# Antibody variants against a Chloroflexota gamma-butyrobetaine hydroxylase-like N-terminal domain-containing protein

Target sequence: MSMTNKVRPTHVTADRERRVVIIQWSDGRECSYSFAGLRAVCPCVLCQGGHALMGRPADRLLLAKSQNDALNLDAATPVGSYAVQFAWNDGHDSGIYTWDYLYEAGL

Starting Fv, numbered sequentially along each chain: VH: QITLKESGPTLVKPTQTLTLTCTFSGFSLSNFGNKVSWIRQPPGKALEWLALINFSDKIYNNPSLKSRLTVTKDTSKNQVVLTMTNMDPVDTATYYCARTGPSYTLDYWGQGTLVTVSS VL: DIQMTQSPSSLSTSVGDRVTITCRASQGVFFILAWYQQKPGKAPKLLIYEVNKLQSGVASRFSGSGSGTDFTFTISSLQPEDVATYFCQQGSNQTITFGQGTKLEIK

Computed backbone of the complex, before any changes:
Amino acid sequence: MSMTNKVRPTHVTADRERRVVIIQWSDGRECSYSFAGLRAVCPCVLCQGGHALMGRPADRLLLAKSQNDALNLDAATPVGSYAVQFAWNDGHDSGIYTWDYLYEAGL
Amino acid sequence: QITLKESGPTLVKPTQTLTLTCTFSGFSLSNFGNKVSWIRQPPGKALEWLALINFSDKIYNNPSLKSRLTVTKDTSKNQVVLTMTNMDPVDTATYYCARTGPSYTLDYWGQGTLVTVSS
Amino acid sequence: DIQMTQSPSSLSTSVGDRVTITCRASQGVFFILAWYQQKPGKAPKLLIYEVNKLQSGVASRFSGSGSGTDFTFTISSLQPEDVATYFCQQGSNQTITFGQGTKLEIK
């Protein structure tokens, strides 16, 4: 059982000048996630390379190091109470990021 | 300067198919993030979004109208085409095309074209 | 699908008064919310995007606020040229939904 299941977002927004998604968490933590980093660690089947690779924690080095000046966030869509779907301006929108995935990635 | 203009018939009979063309300039659907939406507004009533098409040919539709709508684009002409089947008098409205940007905002609109559906 | 409920449906007030219009989403839309002004016979004009960001060329008396499901549009001091119908709009679930509109008049 994951010890991170209790944390929930209280606020989600984007800063397009800094090119980050900003999430305020219920434990008082605020995390910034670059657009390029989020896109690079997209948890969808295609981006992870198949079903056998699904469910792994985000690669935090890839999250931190990724750069893509052309990438922008088009939209964020709630998925139940447990996740968010991001739509990117490159047409990719199949990633469903659980709050646990994002919280652990921001540590 | 970004502009959009709607063209097509202004009178359509019930059951006929409506075809409208959006011709735009000042931006390209080959660029990331650009989309074109179709919106209609019956006289004196609220705005109703119909559909959009993005740079990669992905289409999103108003679910209540999905079976009646087709959207295509011609990037060489800077055009987007809406086709709506089985027109009915309740479809009488001003039809707009608009550029759709990040956060699905509609920042530039055509002037609109009134389409009347009557016998 | 996400419904947008706008209130009031019409409003009549005086030049110089503060105007407040509310918009409620049937589910969370994060920051994917905009406000439009429409004058008779004209296309809508974007005023506010991403909840509280003022579109270029729009007067500073217009503002927006809110988060999650509850959003507010404010005109700080009503001017004669502000007579129009106002619409809120969401795009969070990759479809666009408008509020039903608020007709603003000067008495």

All structures and binding effects described here come from computation, not measurement.

## Round 1: heavy S56M and Y104F

Heavy S56M with Y104F is predicted to bind far worse than the starting design, which remains the baseline. Heavy Ser56 has no steady contact, while heavy Tyr104 rests against target Asp74 and Ala75. The variant cannot be placed reliably, and neither mutation can be blamed alone.

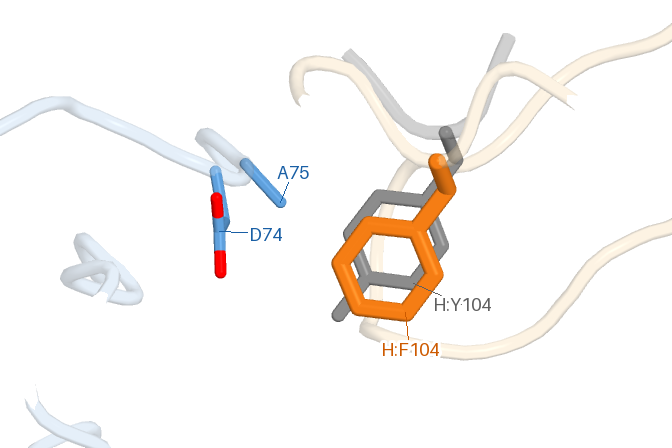
Heavy Y104F beside target Asp74 and Ala75, with the old side chain gray, the new one orange and target residues blue. Here and below, any dashes link polar atoms that lie close in one sampled model; the text follows the consensus of the predictions, so the two can differ.

## Round 2: heavy G33D

With heavy G33D, the modelled interaction gets much stronger, and this design becomes the baseline. In CDR-H1, Gly33 only grazes target Asp74 and Asn89. Aspartate hydrogen-bonds to the target's loop residues Asn72 and Asn89, which apparently outweighs the like charge of nearby Asp74. Heavy Pro102, light Ile32 and light Asn93 also gain packing contacts.

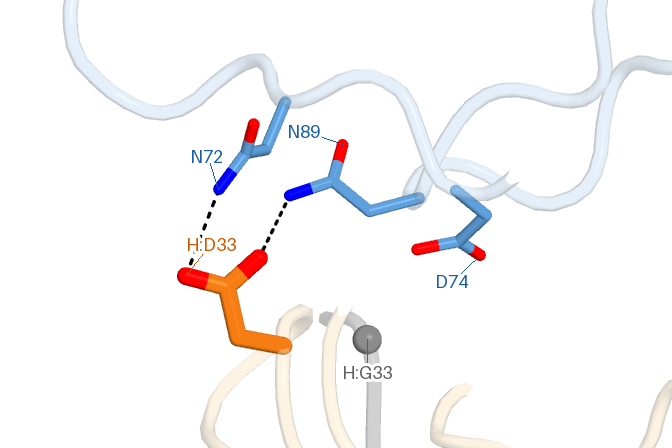
Heavy G33D with target Asn72, Asp74 and Asn89.

## Round 3: light F31H

Light F31H scores far below the baseline and is dropped. Phe31 of CDR-L1 lies on the target strand at Thr13 and Ala14. Histidine yields no dependable binding pose, perhaps because its smaller, more polar ring covers that surface poorly.

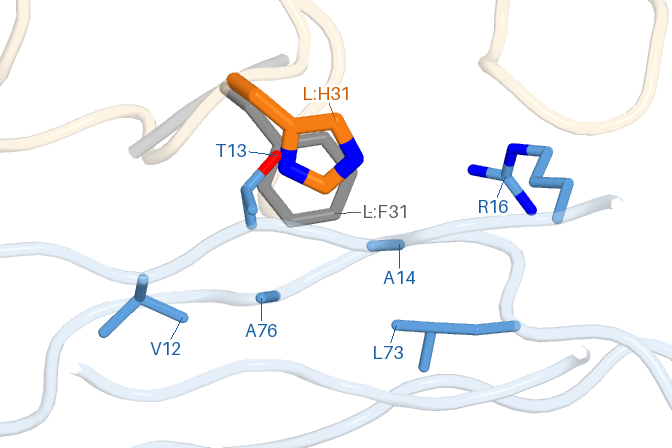
Light F31H overlaid on the baseline pose, near target Val12, Thr13 and Ala14.

## Round 4: heavy F32S and S103G

Heavy F32S with S103G leaves predicted binding about the same, so the baseline stands. Heavy Ser32 keeps the phenylalanine's contact with target Asn89 and adds a hydrogen bond to it. In CDR-H3, Gly103 loses the serine's hydrogen bond to target Arg16 but preserves its backbone pairing with Asp74. The gain and loss may cancel, or both may be small.

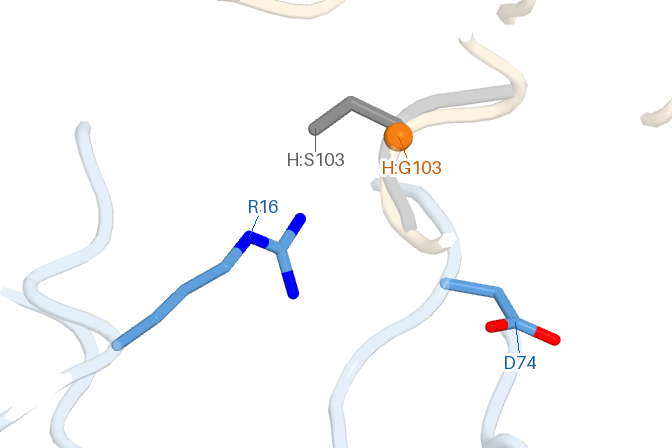
Heavy S103G with target Arg16 and Asp74.

## Round 5: heavy S56R and S103V

Together, heavy S56R and S103V are predicted to weaken binding sharply, and neither is kept. No reliable complex emerges. Valine lacks the hydroxyl that heavy Ser103 offers target Arg16, and arginine adds bulk where heavy Ser56 skims target Asp90 and Gly91. Either could be responsible.

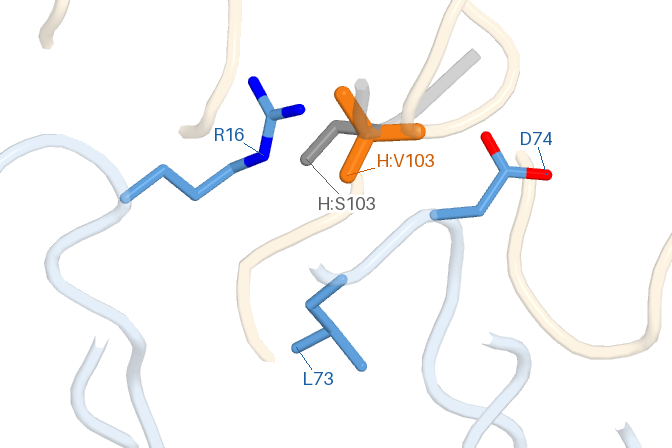
Heavy S103V with target Arg16, Leu73 and Asp74.

## Round 6: light G28M

Light G28M scores below the baseline and is set aside. Methionine settles against target Pro78, which the glycine hardly reaches, while light Asn93 loses target Thr77 and light Phe31 gains target Leu73. These contacts do not clearly explain the decline.

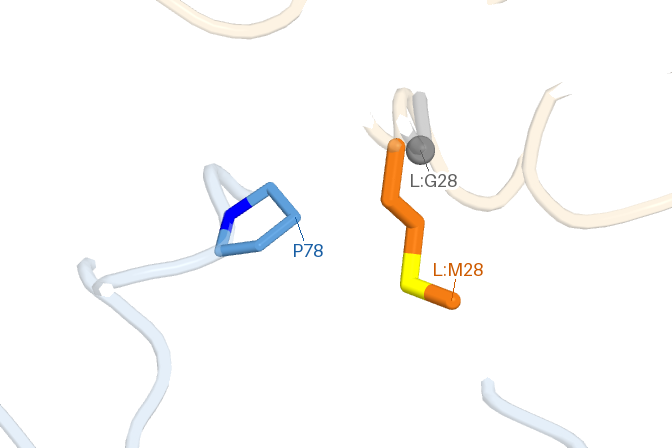
Light G28M beside target Pro78.

## Round 7: heavy S103T

Heavy S103T is predicted to bind much worse and is discarded. Threonine retains the backbone bond to target Asp74 but loses the hydrogen bond to Arg16. Glycine loses that bond too in round 4, without a net penalty, so the likelier problem is fitting a branched side chain here.

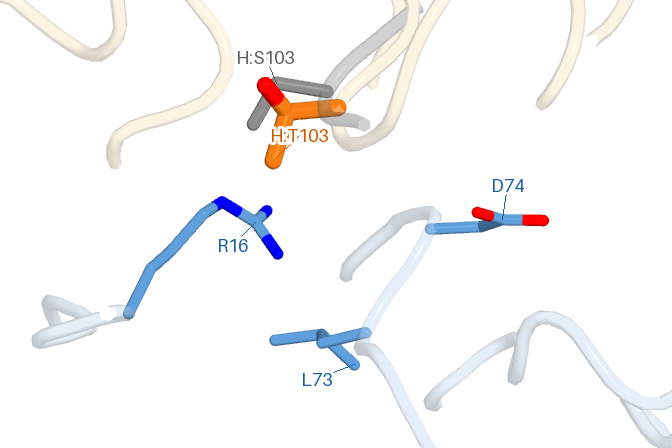
Heavy S103T with target Arg16, Leu73 and Asp74.

## Round 8: heavy K35W and Y60R

The modelled interaction gets far weaker with heavy K35W and Y60R, leaving the baseline unchanged. Heavy Trp35 still touches target Asp74 but cannot form the lysine's salt bridge. Heavy Arg60 replaces the tyrosine's hydrogen bond to target Asp93 with a salt bridge. Depriving Asp74 of its countercharge is a plausible cost, though the mutations are not tested separately.

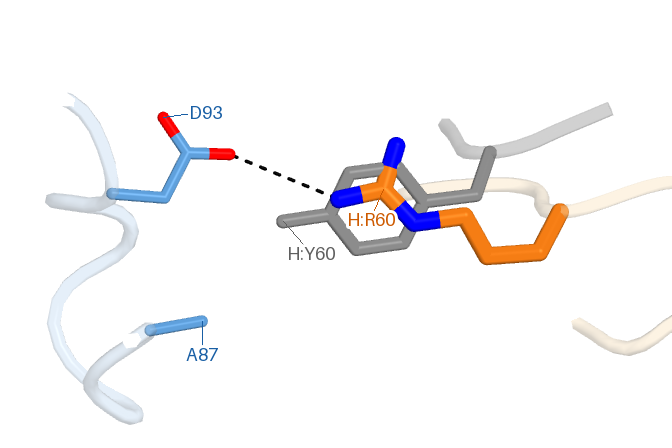
Heavy Y60R with target Ala87 and Asp93.

## Round 9: heavy S103R and light N93H

Heavy S103R with light N93H scores far below the baseline and is not retained. Heavy Ser103 bonds to target Arg16, and light Asn93 leans on target Thr77. The variant's pose is uncertain, but a long, positive side chain beside Arg16 could bring crowding and repulsion. The histidine may also contribute.

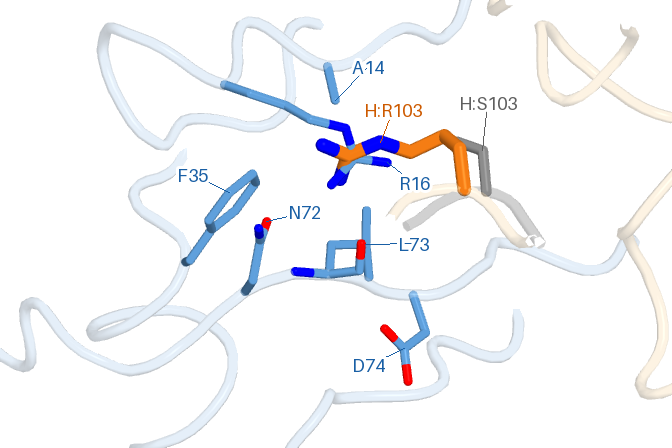
Heavy S103R overlaid on the baseline pose, near target Arg16, Leu73 and Asp74.

## Round 10: heavy N54R and light I32L

Heavy N54R with light I32L is predicted to strengthen binding, and both enter the baseline. In CDR-H2, Asn54 only brushes target Gly91, whereas arginine forms a salt bridge with target Asp74 and a hydrogen bond to the Asn89 backbone. Light Leu32 extends the isoleucine's nonpolar contact with target Ala75 to Ala76. Either gain could account for the result, which comes despite heavy Tyr60 losing its bond to target Asp93.

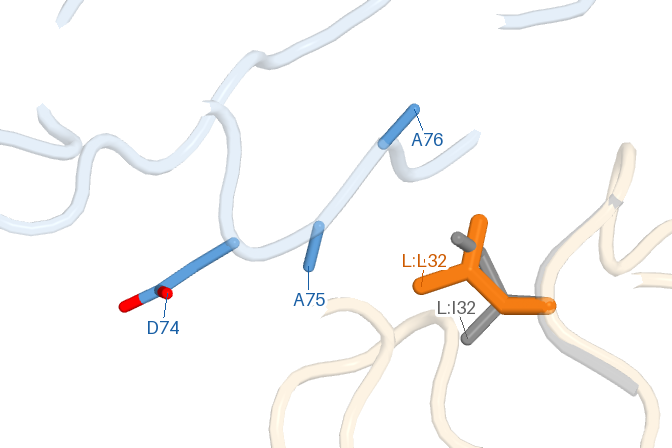
Light I32L with target Asp74, Ala75 and Ala76.

## Round 11: light S92N

Light S92N makes the modelled interaction much weaker and is rejected. Ser92 of CDR-L3 hydrogen-bonds to the backbone of target Ala76, while its own backbone bonds to target Thr77. Asparagine loses both bonds and merely rests against Thr77, suggesting that the short hydroxyl side chain suits the spacing along this strand.

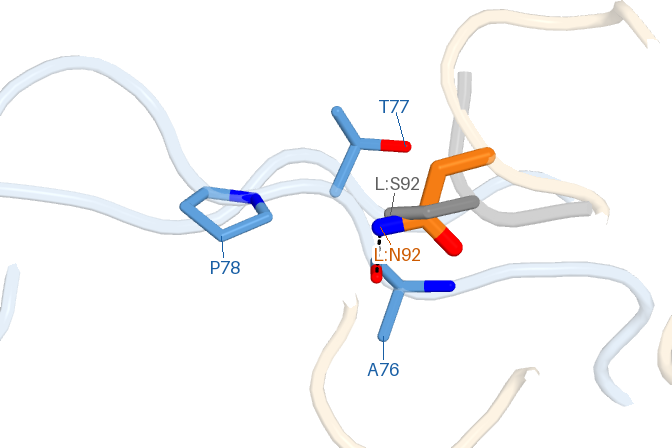
Light S92N with target Ala76, Thr77 and Pro78.

## Round 12: heavy D33T and light F30G

Combining heavy D33T and light F30G is predicted to weaken binding greatly, so the baseline holds. Light Phe30 covers a largely hydrophobic target patch of Val12, Ala76, Thr77, Pro78, Val84 and Trp99. Glycine would leave it bare, and threonine may miss the bonds from heavy Asp33 to target Asn72 and Asn89. Without a trustworthy pose, both explanations are tentative.

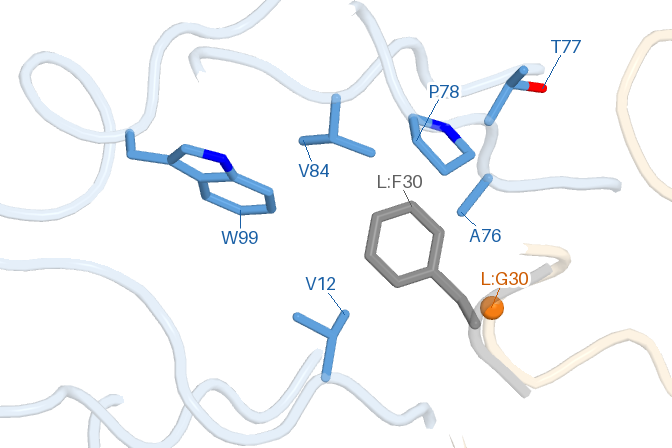
Light F30G overlaid on the baseline pose, with target Val12, Ala76, Thr77, Pro78, Val84 and Trp99.

## Round 13: light E50M

Light E50M scores far below the baseline and goes no further. Glu50 of CDR-L2 forms a salt bridge with target Arg16, which neutral methionine cannot supply. The variant has no well-defined pose, consistent with this charge pair helping to anchor the antibody.

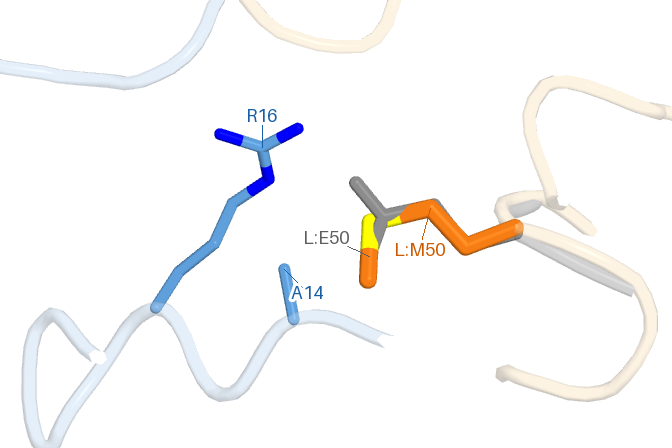
Light E50M overlaid on the baseline pose, with target Ala14 and Arg16.

## Round 14: heavy Y104D and light S92P

The design with heavy Y104D and light S92P is predicted to bind far worse and is dropped. Its placement is unresolved, and both mutations are suspect. Aspartate puts a negative charge where the heavy Tyr104 ring meets target Asp74. Proline removes the light Ser92 hydroxyl and constrains the backbone beside target Ala76 and Thr77.

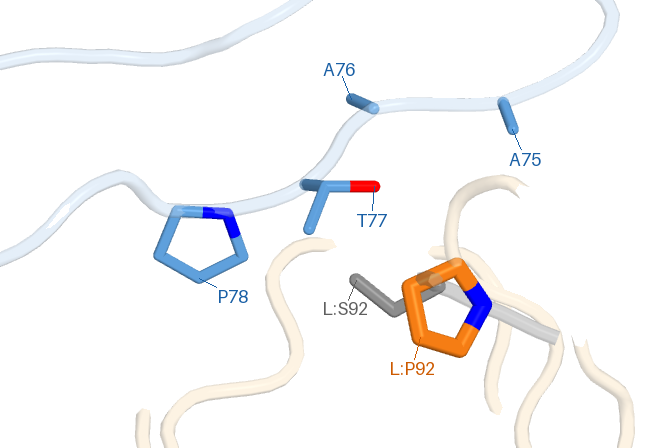
Light S92P with target Ala75, Ala76, Thr77 and Pro78.

## Round 15: heavy F32G and S56N

Heavy F32G with S56N scores above the baseline, and both are carried forward. Heavy Gly32 gives up the ring's packing against target Asn89 and Asp90, and heavy Asn56 adds only a glancing contact with target Gly91.

The benefit may therefore be indirect. Heavy Tyr104 gains a hydrogen bond to target Asp74, heavy Phe55 meets target Gly91, and heavy Arg54 shifts its bond from the backbone of target Asn89 to that of Trp88.

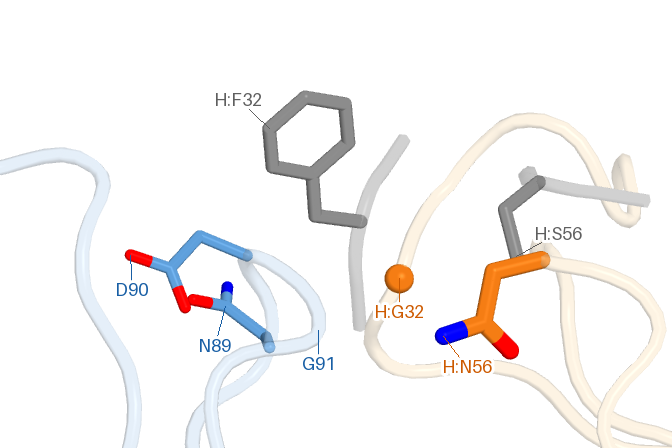
Heavy F32G and S56N with target Asn89, Asp90 and Gly91.

## Round 16: light F30P and L32N

With light F30P and L32N, the modelled interaction gets far weaker, and neither is adopted. Light Pro30 still touches target Val12, Ala76 and Pro78 but loses Thr77, Val84 and Trp99. Light Asn32 bonds to the target backbone at Asp74 and Ala76, while heavy Arg54 and Tyr104 lose their polar links to Asp74. The new bonds apparently cannot make up for these losses.

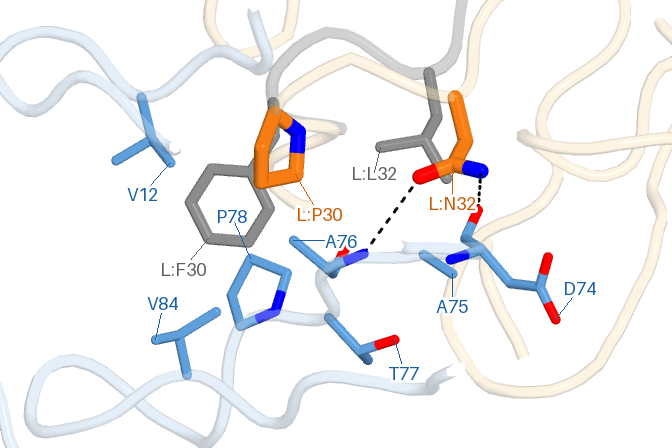
Light F30P and L32N with target Val12, Asp74 through Pro78, and Val84.

## The resulting design

The best design comes from round 15 and is predicted to bind far better than the start, with a confidently modelled interface. It carries heavy F32G, G33D, N54R and S56N, plus light I32L.

Final sequence: VH: QITLKESGPTLVKPTQTLTLTCTFSGFSLSNGDNKVSWIRQPPGKALEWLALIRFNDKIYNNPSLKSRLTVTKDTSKNQVVLTMTNMDPVDTATYYCARTGPSYTLDYWGQGTLVTVSS VL: DIQMTQSPSSLSTSVGDRVTITCRASQGVFFLLAWYQQKPGKAPKLLIYEVNKLQSGVASRFSGSGSGTDFTFTISSLQPEDVATYFCQQGSNQTITFGQGTKLEIK

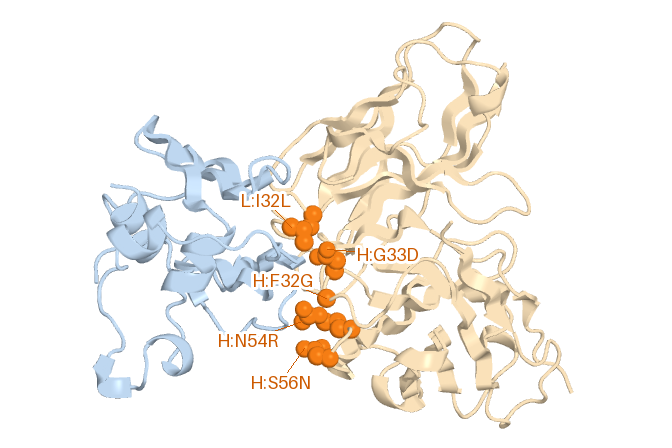
The whole final complex, with the target pale blue, the binder pale orange and side chains that differ from the start as orange spheres.

## What this target wants

On the light chain, the predictions favor nonpolar cover for the target's strands: Phe30 on the patch around target Val84 and Trp99, Phe31 along target Val12 to Ala14, and an aliphatic residue at 32. They also favor acidic light Glu50 opposite target Arg16 and the small hydroxyl of light Ser92 at the target's Ala76 backbone.

The favored heavy-chain contacts are more polar. Heavy Asp33, bonding to target Asn72 and Asn89, is the only gain traced to a single mutation. Heavy Lys35, Arg54 and Tyr104 surround target Asp74 with positive charge and a hydroxyl, although their support comes from paired mutations. Heavy Phe55 on the target's Asn89 to Gly91 loop and heavy Lys58 opposite target Asp93 are never varied.

The predictions argue against branched or bulky residues at heavy 103, smaller or more polar ones at light 30 and 31, and removing the charged partners of target Arg16 and Asp74.